# Reading a thioredoxin-fold surface, one replacement at a time

A small designed protein of 89 residues is docked against a thioredoxin family protein from Mycoplasmoides. We change the binder a little at a time and ask what each change does at the interface.

Target, thioredoxin family protein (possibly one domain of it): MSGFKLIKLSELEKILDDTSQPLDKPLVVLFKWEKCGVCTVNVPIIEKLLSSPEVIGTTYNYWIDVDKEDIWEEDQNNPRWQITVAPTYHVYDKNRKLVFEHRAFLSLEILKDVIQKQI

Binder, starting design: QKLVVELFNGVSKVLDLDEPAYAEFILPDGSLGIIAVTNHPKFRKPGSDNPVIVVFAREKYFDEIRERLEKQVKEQGIDADVAVDPLYQ

Backbone model:
Amino acid sequence: MSGFKLIKLSELEKILDDTSQPLDKPLVVLFKWEKCGVCTVNVPIIEKLLSSPEVIGTTYNYWIDVDKEDIWEEDQNNPRWQITVAPTYHVYDKNRKLVFEHRAFLSLEILKDVIQKQI
Amino acid sequence: QKLVVELFNGVSKVLDLDEPAYAEFILPDGSLGIIAVTNHPKFRKPGSDNPVIVVFAREKYFDEIRERLEKQVKEQGIDADVAVDPLYQ
Repeated sequence: MSGFKLIKLSELEKILDDTSQPLDKPLVVLFKWEKCGVCTVNVPIIEKLLSSPEVIGTTYNYWIDVDKEDIWEEDQNNPRWQITVAPTYHVYDKNRKLVFEHRAFLSLEILKDVIQKQI
Repeated sequence: QKLVVELFNGVSKVLDLDEPAYAEFILPDGSLGIIAVTNHPKFRKPGSDNPVIVVFAREKYFDEIRERLEKQVKEQGIDADVAVDPLYQ
């Protein structure tokens, strides 16, 4: 599917922590909250890339609600996930290794290049 | 319809108001700015059908960015509204 699907952080952790087999596609994970101003402009642009003929179907695309999951860095309640700004984008390769992190506005060209190197 | 934008450092950018468009620029303190075109209701003025040119930057630059962009939009005869918002939030 072309857009980001909302999942719980626990589901993302299950995906990342299950090392029994490689993933069949890389993960693109977006950390944001619903009222993020930069996200309201940037995310539709990124979702258009994810639905393009060059990219569609080549990644799993999820988003995590940083407010609902209580993972802002200042919160200090989660030692694994400490998000400083929204949007924050992660790309994990098929071996579940974090291969790309970008904070704030992400350009189409950068994300397209990262995805193409992982498929 | 295209807007020619010059905000800082003398470099001009062209924004196509008819499609999703954005450009990066550098503020005088070296920080990043993003200028983009949007129709999203979050940035729209009440009662306006104009496209919105939104700039994401540090808050200390909001007044200067707004003043410069509104002048350039008016000088070029373009029907667009200007908004500013924090880049890091």

Every structure and every binding outcome described here is computed; none has been measured in a laboratory. Whether any of these proteins really binds is unknown.

## The site

Thioredoxin-fold proteins are known for a short motif with two cysteines, here C36-G37-V38-C39 on the target. The binder sits beside it. On the target, K35, G37, V38, T40, V41 and I45 form one side of the site, while V85, A86, A104, F105, S107 and L108 form the other. Much of this surface is greasy, but it also offers exposed backbone that can take part in hydrogen bonds.

The starting binder meets it with two strands, a loop and its tail. On strand 3, Y22 rests against the target's I45, F105 and S107, and its side chain hydrogen-bonds to the backbone of L108. On strand 4, I34 touches F105 and T38 touches V41. In the loop that follows, H40 meets T40, K42 reaches the backbone of K35 and lies against G37 and T40, and F43 covers G37. F56, on strand 5, contacts G37, V38 and V41. At the tail, Y88 nestles against V85 and A104, while Q89 hydrogen-bonds to the backbone of G37 through its side chain and to that of A86 through its own backbone.

Each design below starts from the parent sequence, meaning the best design so far. A replacement is carried forward only if its design is predicted to improve on that parent.

## F43I and Q89F

Following F43I and Q89F, this binder is predicted to bind the target less tightly than the parent sequence, which stays as it was. In the binder's loop, F43 covers the target's G37; I43 touches T40 instead. At the tail, Q89 gives up both its hydrogen bonds, to G37 and A86, and F89 lies against W33. K42 also loses its contacts with K35, G37 and T40, while Y22 gains a hydrogen bond to E109. A likely reason is the lost polar contacts, since a phenylalanine side chain cannot replace glutamine's hydrogen bond. The two replacements cannot be judged separately.

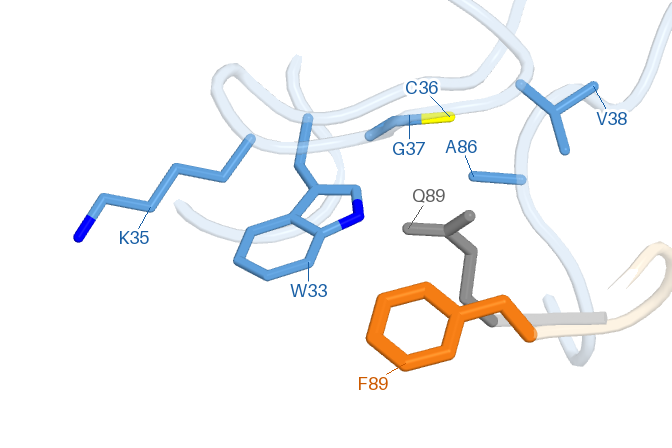
Q89F at the binder's tail, with the target's W33, K35, C36, G37, V38 and A86; the old side chain is gray, the new one orange and the target's residues blue. Each close-up shows one of several predicted models, with close polar atoms joined by dashes; the description keeps to bonds found in a majority of the models.

## Y22R and K42L

For the binder in complex with the target, the Y22R and K42L variant is predicted to be an affinity-reducing change, so the parent sequence is again kept. Y22 touches I45, F105 and S107 on the target and hydrogen-bonds to the backbone of L108. R22 keeps only F105. In the loop, K42 exchanges its hydrogen bond to K35's backbone, and its contacts with G37 and T40, for a leucine that merely leans on K35. Arginine's charge probably suits this greasy pocket less well than tyrosine's ring, and leucine's side chain cannot hydrogen-bond at all.

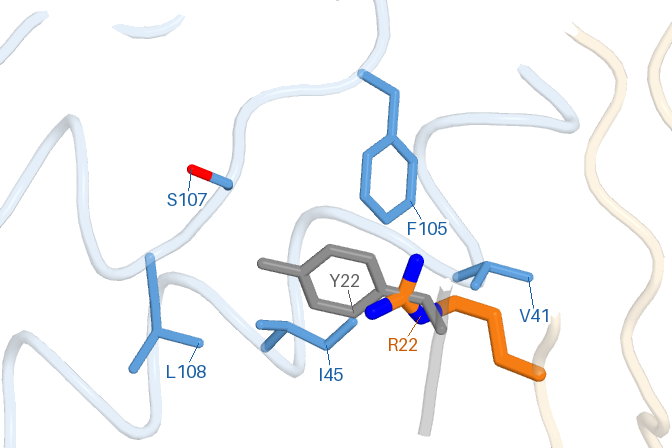
Y22R on the binder's strand 3, with the target's V41, I45, F105, S107 and L108.

## F43Y

For binding to the target, F43Y is predicted to be beneficial, and Y43 joins the parent sequence. F43 in the binder's loop touches the target's G37; Y43 hydrogen-bonds to that residue's backbone through its side chain. There is a price nearby, as K42 loses its hydrogen bond to the backbone of K35 and its contact with T40. The inference is that tyrosine keeps an aromatic ring here while adding a polar group that the exposed backbone can use, and that this outweighs the loss at K42.

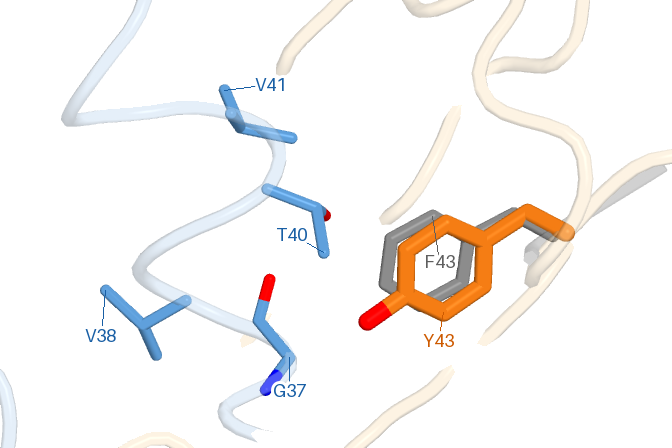
F43Y in the binder's loop, with the target's G37, V38, T40 and V41.

## E24L and V54A

Following E24L and V54A, this binder is expected to bind the target less tightly, and neither replacement is kept. Both positions are at the margin of the interface: E24, on strand 3, grazes the target's S107, and V54, on strand 5, grazes V41. L24 finds a firmer contact with F105, while A54 is too short to touch anything steadily. Elsewhere, K42 regains its hydrogen bond to K35's backbone, but Y43 loses the one to G37. That last loss may be what costs the design, though the contacts cannot say which replacement causes it.

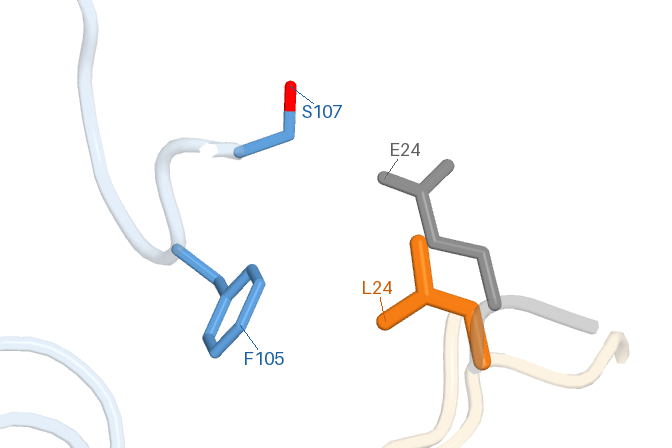
E24L on the binder's strand 3, with the target's F105 and S107.

## F56Y

For the binder in complex with the target, the F56Y variant is predicted to be a strongly affinity-reducing change. The parent sequence keeps F56. On strand 5 of the binder, this ring touches the target's G37, V38 and V41. Y56 preserves all three contacts and even adds a hydrogen bond to the backbone of G37. On paper it looks like the gain seen at position 43, so the contacts do not explain the large loss. An added hydrogen bond is not automatically an added benefit.

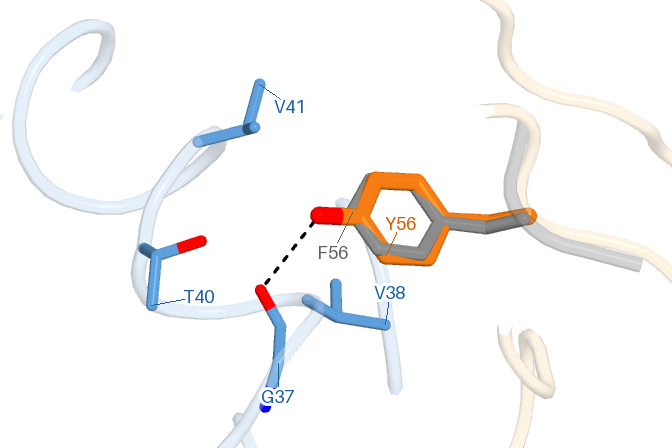
F56Y on the binder's strand 5, with the target's G37, V38, T40 and V41.

## I34T and A36E

For binding to the target, I34T and A36E together are predicted to be severely harmful, and the parent sequence is unchanged. Both residues are on the binder's strand 4, where I34 meets the target's F105 and A36 meets V41. The modelling gives no reliable placement for the variant, so there are no new contacts to compare. Plausibly, the greasy surface is poorly served by threonine, which is more polar than isoleucine, and by glutamate, which brings bulk and charge next to a valine. Their separate shares are unknown.

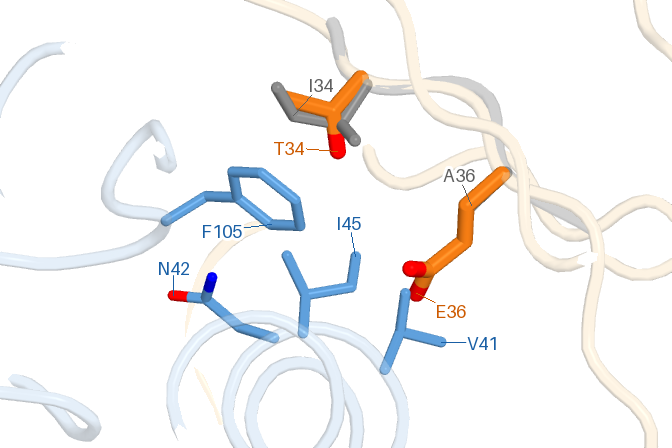
A36E and I34T, laid onto the earlier design's pose, with the target's V41, N42, I45 and F105.

## A21E and E59R

Following A21E and E59R, this binder is predicted to bind the target far less tightly, and the parent sequence carries on without them. Neither position has a steady contact with the target beforehand: A21 is on strand 3 and E59 on helix 1 of the binder. The variant has no trustworthy modelled pose either. The contacts therefore leave this result unexplained, and nothing here separates one replacement from the other.

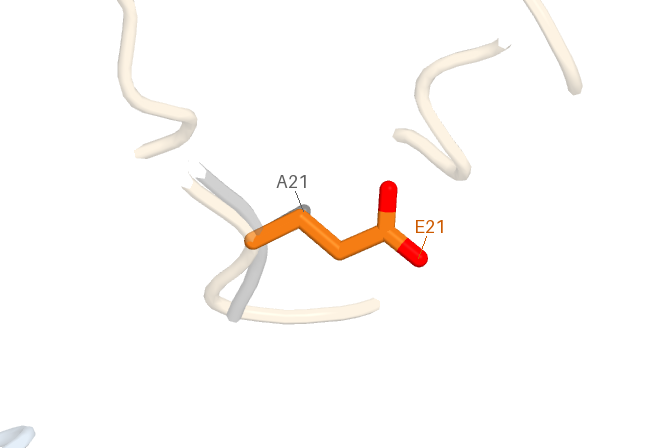
A21E on the binder's strand 3, laid onto the earlier design's pose, with no target residue close enough to be drawn.

## A36L and Y88I

For the binder in complex with the target, the A36L and Y88I variant is predicted to be a strongly affinity-reducing change, and it is set aside. A36 is a small residue against the target's V41, and Y88, near the end of the chain, lies against V85 and A104. Once more the model cannot place the variant with confidence. Leucine may be too large for the space alanine fills, and isoleucine lacks the aromatic ring that covers V85 and A104. Either could matter, or both.

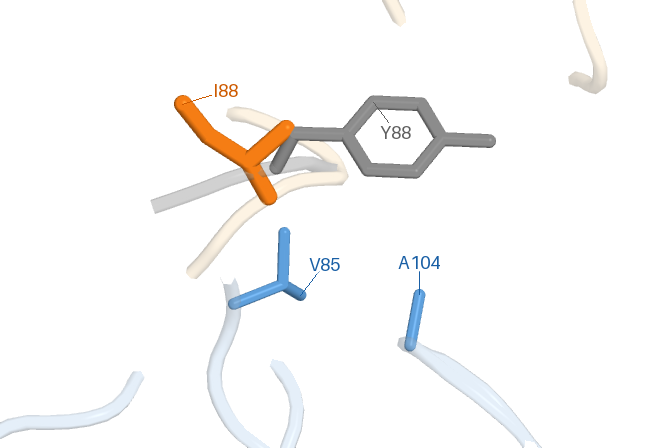
Y88I near the binder's tail, laid onto the earlier design's pose, with the target's V85 and A104.

## Y22F and Y43H

For binding to the target, Y22F and Y43H are predicted to be harmful, so both tyrosines remain in the parent sequence. F22 holds the same contacts as Y22, with the target's I45 and F105. In the loop, H43 touches G37 and T40 and hydrogen-bonds to T40, but the bond from Y43 to the backbone of G37 is gone. Y88 also loses its contact with V85. The likeliest cost is the lost bond to G37, for which histidine's new one to T40 does not seem to compensate. Because the replacements came together, that remains a suggestion.

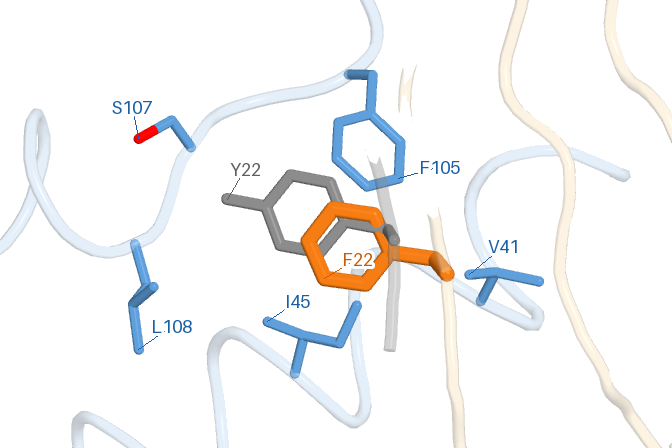
Y22F on the binder's strand 3, with the target's V41, I45, F105, S107 and L108.

## L87D

Following L87D, this binder is predicted to bind the target far less tightly, and L87 stays. This tail residue makes only light contact with the target's V38, A104 and F105, so it might seem easy to exchange. Yet the variant has no dependable modelled pose. Since this is a single replacement, the loss belongs to it alone. A reasonable inference is that aspartate's negative charge is unwelcome among such greasy neighbors.

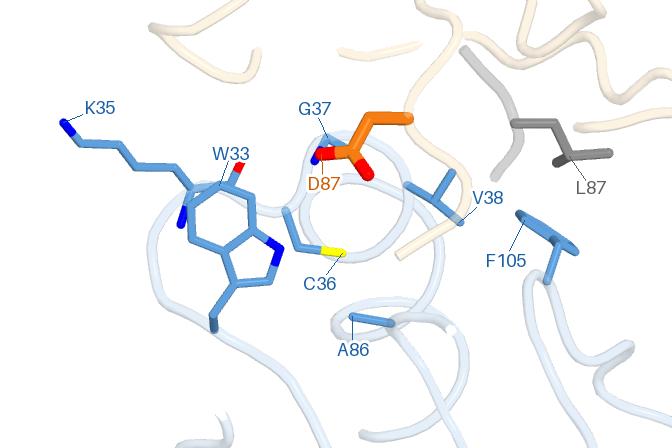
L87D near the binder's tail, laid onto the earlier design's pose, with the target's W33, K35, C36, G37, V38, A86 and F105.

## E24R and F56S

For the binder in complex with the target, the E24R and F56S variant is predicted to be a strongly affinity-reducing change, leaving the parent sequence as before. E24 only brushes the target's S107, whereas F56 covers G37, V38 and V41. No convincing pose emerges for the variant. Serine is small and polar, so it probably cannot fill the place of the phenylalanine ring. The effect of E24R cannot be isolated.

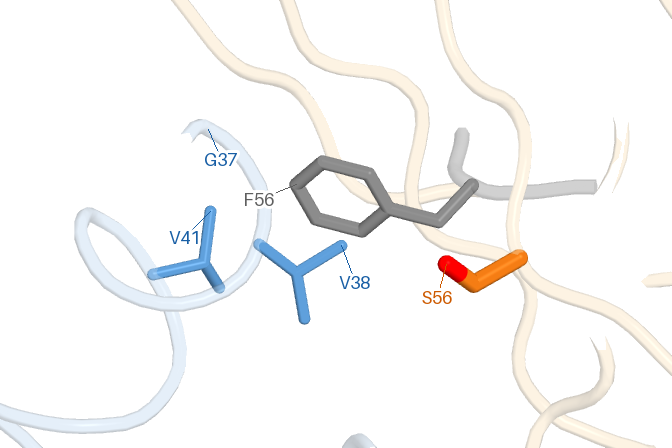
F56S on the binder's strand 5, with the target's G37, V38 and V41.

## I34P and L87Y

For binding to the target, I34P and L87Y are predicted to be very harmful, and neither is carried forward. I34 touches the target's F105 from the middle of strand 4, and L87 lightly meets V38, A104 and F105. The variant's pose is too uncertain to interpret. Proline fits poorly into most strands, so it may disturb the binder itself, while tyrosine is bulkier and more polar than leucine. The design does not show which matters more.

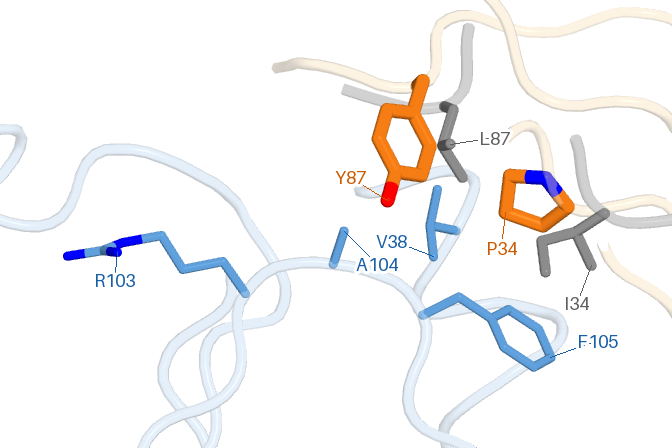
L87Y and I34P, with the target's V38, R103, A104 and F105.

## V11P and Q89S

Following V11P and Q89S, this binder is predicted to bind the target more tightly, and both replacements enter the parent sequence. Position 11 is in a loop with no steady target contact, before or after. At the tail, S89 keeps the hydrogen bond between its own backbone and that of the target's A86, just as Q89 does in the parent. With the listed contacts unchanged, they do not explain the gain. What they do show is that this backbone link can survive a much shorter side chain.

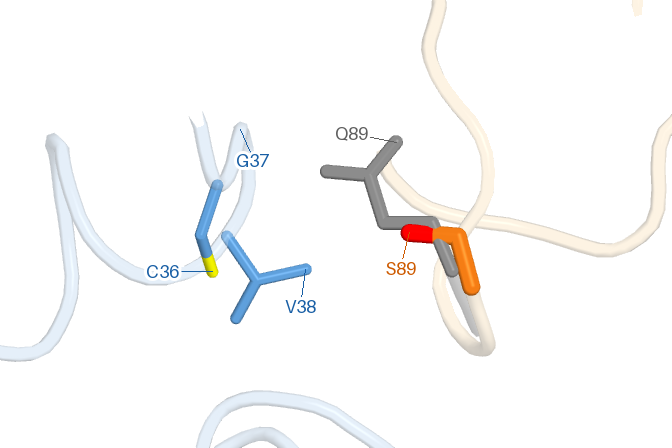
Q89S at the binder's tail, with the target's C36, G37 and V38.

## S89V

For the binder in complex with the target, the S89V variant is predicted to be a strongly affinity-reducing change, so S89 remains. The backbone hydrogen bond to the target's A86 disappears, and V89 has only faint contact with W33 and T84. K42, over in the loop, also lets go of G37. The loss of the backbone link is the plainest candidate for the cause; valine's bulkier, nonpolar side chain may not let the tail settle in the same way.

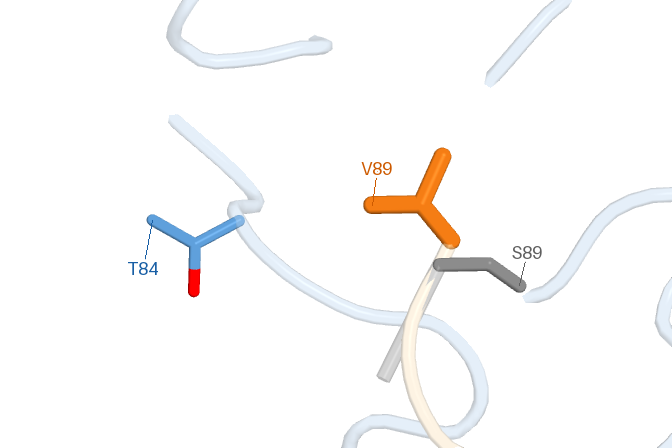
S89V at the binder's tail, with the target's T84.

## Y22L and Y88V

For binding to the target, Y22L and Y88V are predicted to be severely harmful, and the parent sequence retains both tyrosines. Y22 touches the target's I45, F105 and S107; Y88 touches V85 and A104. The model offers no reliable pose for the variant. Leucine and valine are greasy enough for these surroundings but have no aromatic ring, which suggests that greasiness alone is not sufficient. The pair cannot be split into separate effects.

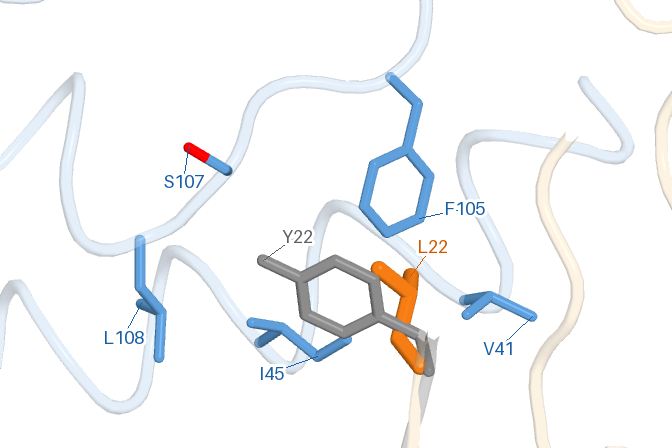
Y22L on the binder's strand 3, laid onto the earlier design's pose, with the target's V41, I45, F105, S107 and L108.

## H40N and L87F

Following H40N and L87F, this binder is predicted to bind the target far less tightly, and the parent sequence is kept. N40 still touches the target's T40, as H40 does. F87 makes firmer contact with A104 and F105 than L87, and K42 gains a hydrogen bond to the backbone of K35. Against these, S89 loses its backbone bond to A86. Perhaps the larger ring at 87 shifts the neighboring tail residue, but the joint replacement leaves that open.

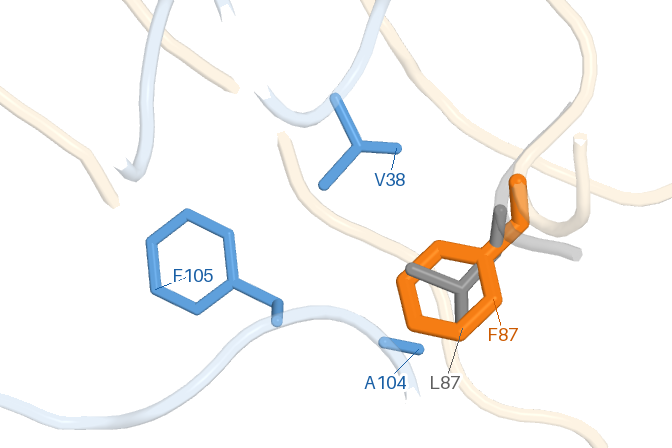
L87F near the binder's tail, with the target's V38, A104 and F105.

## A21E and K42R

For the binder in complex with the target, the A21E and K42R variant is predicted to be an affinity-enhancing change, and both replacements join the parent sequence. E21 has no steady contact with the target, just like A21. In the loop, R42 keeps K42's contact with G37 and adds a hydrogen bond to the backbone of K35. Arginine retains the positive charge and has more capacity for hydrogen bonding, which may account for the gain, though a contribution from E21 cannot be excluded.

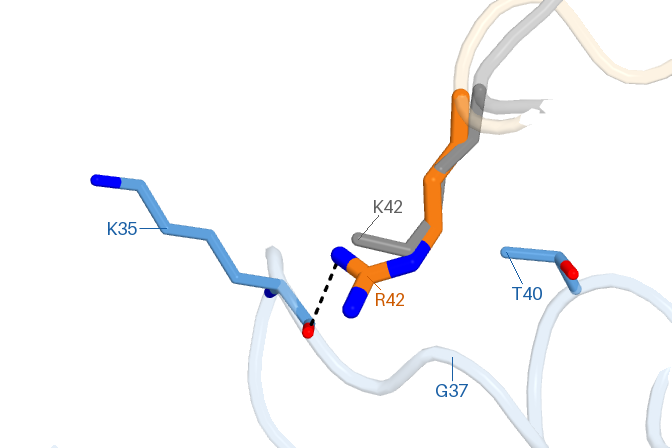
K42R in the binder's loop, with the target's K35, G37 and T40.

## Y43S

For binding to the target, Y43S is predicted to be very harmful, and Y43 stays in the parent sequence. Y43 hydrogen-bonds to the backbone of the target's G37. The serine variant has no dependable pose, so its contacts cannot be read. Serine also carries a hydroxyl group, but it is far shorter and has no ring. The inference is that the hydroxyl is useful here only on a side chain of sufficient size.

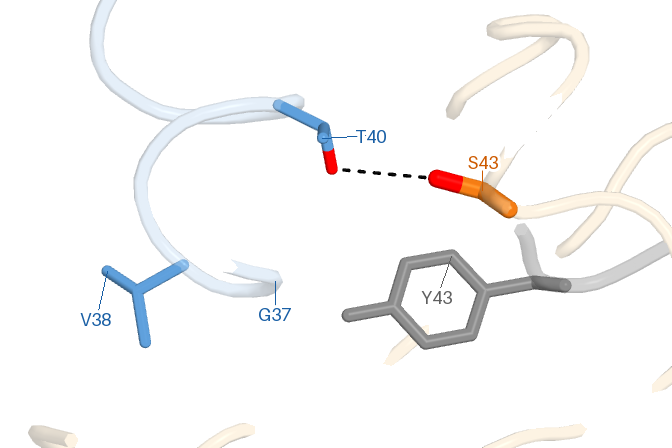
Y43S in the binder's loop, with the target's G37, V38 and T40.

## Y22K and R42H

Following Y22K and R42H, this binder is predicted to bind the target far less tightly, and neither replacement is kept. K22 holds on to the target's F105 but loses I45. H42 touches T40, giving up R42's contact with G37 and its hydrogen bond to the backbone of K35. T38 gains a contact with V41, evidently too little to compensate. A charged lysine in a greasy pocket and a shorter side chain in the loop are both plausible causes.

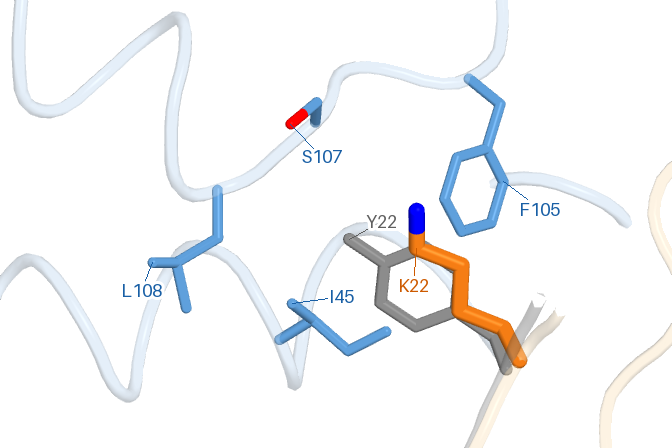
Y22K on the binder's strand 3, with the target's I45, F105, S107 and L108.

## The best design

The best design is the one that gained A21E and K42R. Relative to the start it carries V11P, A21E, K42R, F43Y and Q89S, and it is predicted to bind far more tightly than the starting design.

Binder, best design: QKLVVELFNGPSKVLDLDEPEYAEFILPDGSLGIIAVTNHPRYRKPGSDNPVIVVFAREKYFDEIRERLEKQVKEQGIDADVAVDPLYS

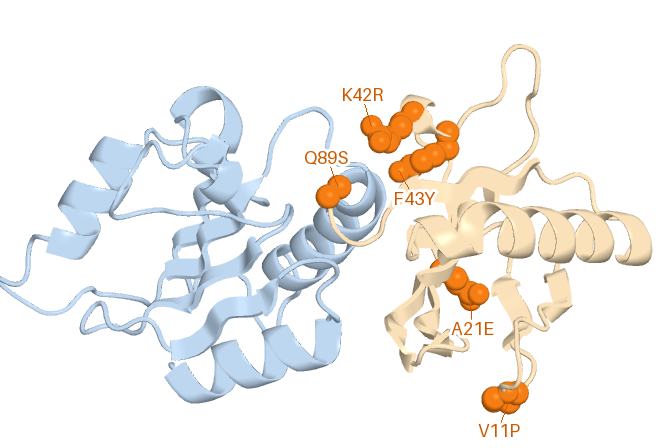
The whole complex of the best design, with the target in pale blue, the binder in pale orange and the side chains that differ from the start as orange spheres.

## What this target wants from a binder

The predictions favor aromatic residues at the binder's main anchor points. Phenylalanine at 56 is the clearest case: adding a hydroxyl is predicted to be very costly, even though the contacts look good. Y22 and Y88 also appear to be worth keeping. Arginine, lysine and leucine at 22, and isoleucine and valine at 88, all appear in weaker designs, though always with a second replacement.

At 43, the predictions favor tyrosine, which combines a ring with a hydrogen bond to the target's G37 backbone. Phenylalanine is predicted to be weaker there and serine much weaker. At 42, a long, positively charged side chain seems best, with arginine able to reach the backbone of K35; leucine and histidine appear only in weaker designs, again alongside other changes.

Between these anchors, the predictions favor restraint. Strand 4 seems to want greasy I34 and small A36 facing the target's F105 and V41, although every replacement there was paired. L87 is best left alone: aspartate is predicted to be very harmful by itself, and tyrosine and phenylalanine fare no better in company. At 89, a small polar serine keeps the backbone link to A86, while valine loses it.

Finally, positions away from the interface still matter. V11P and A21E belong to improved designs without touching the target, yet A21E also appears in a much weaker one beside E59R. Their own effects remain unresolved, and a list of contacts is a guide to this site rather than a full account of it.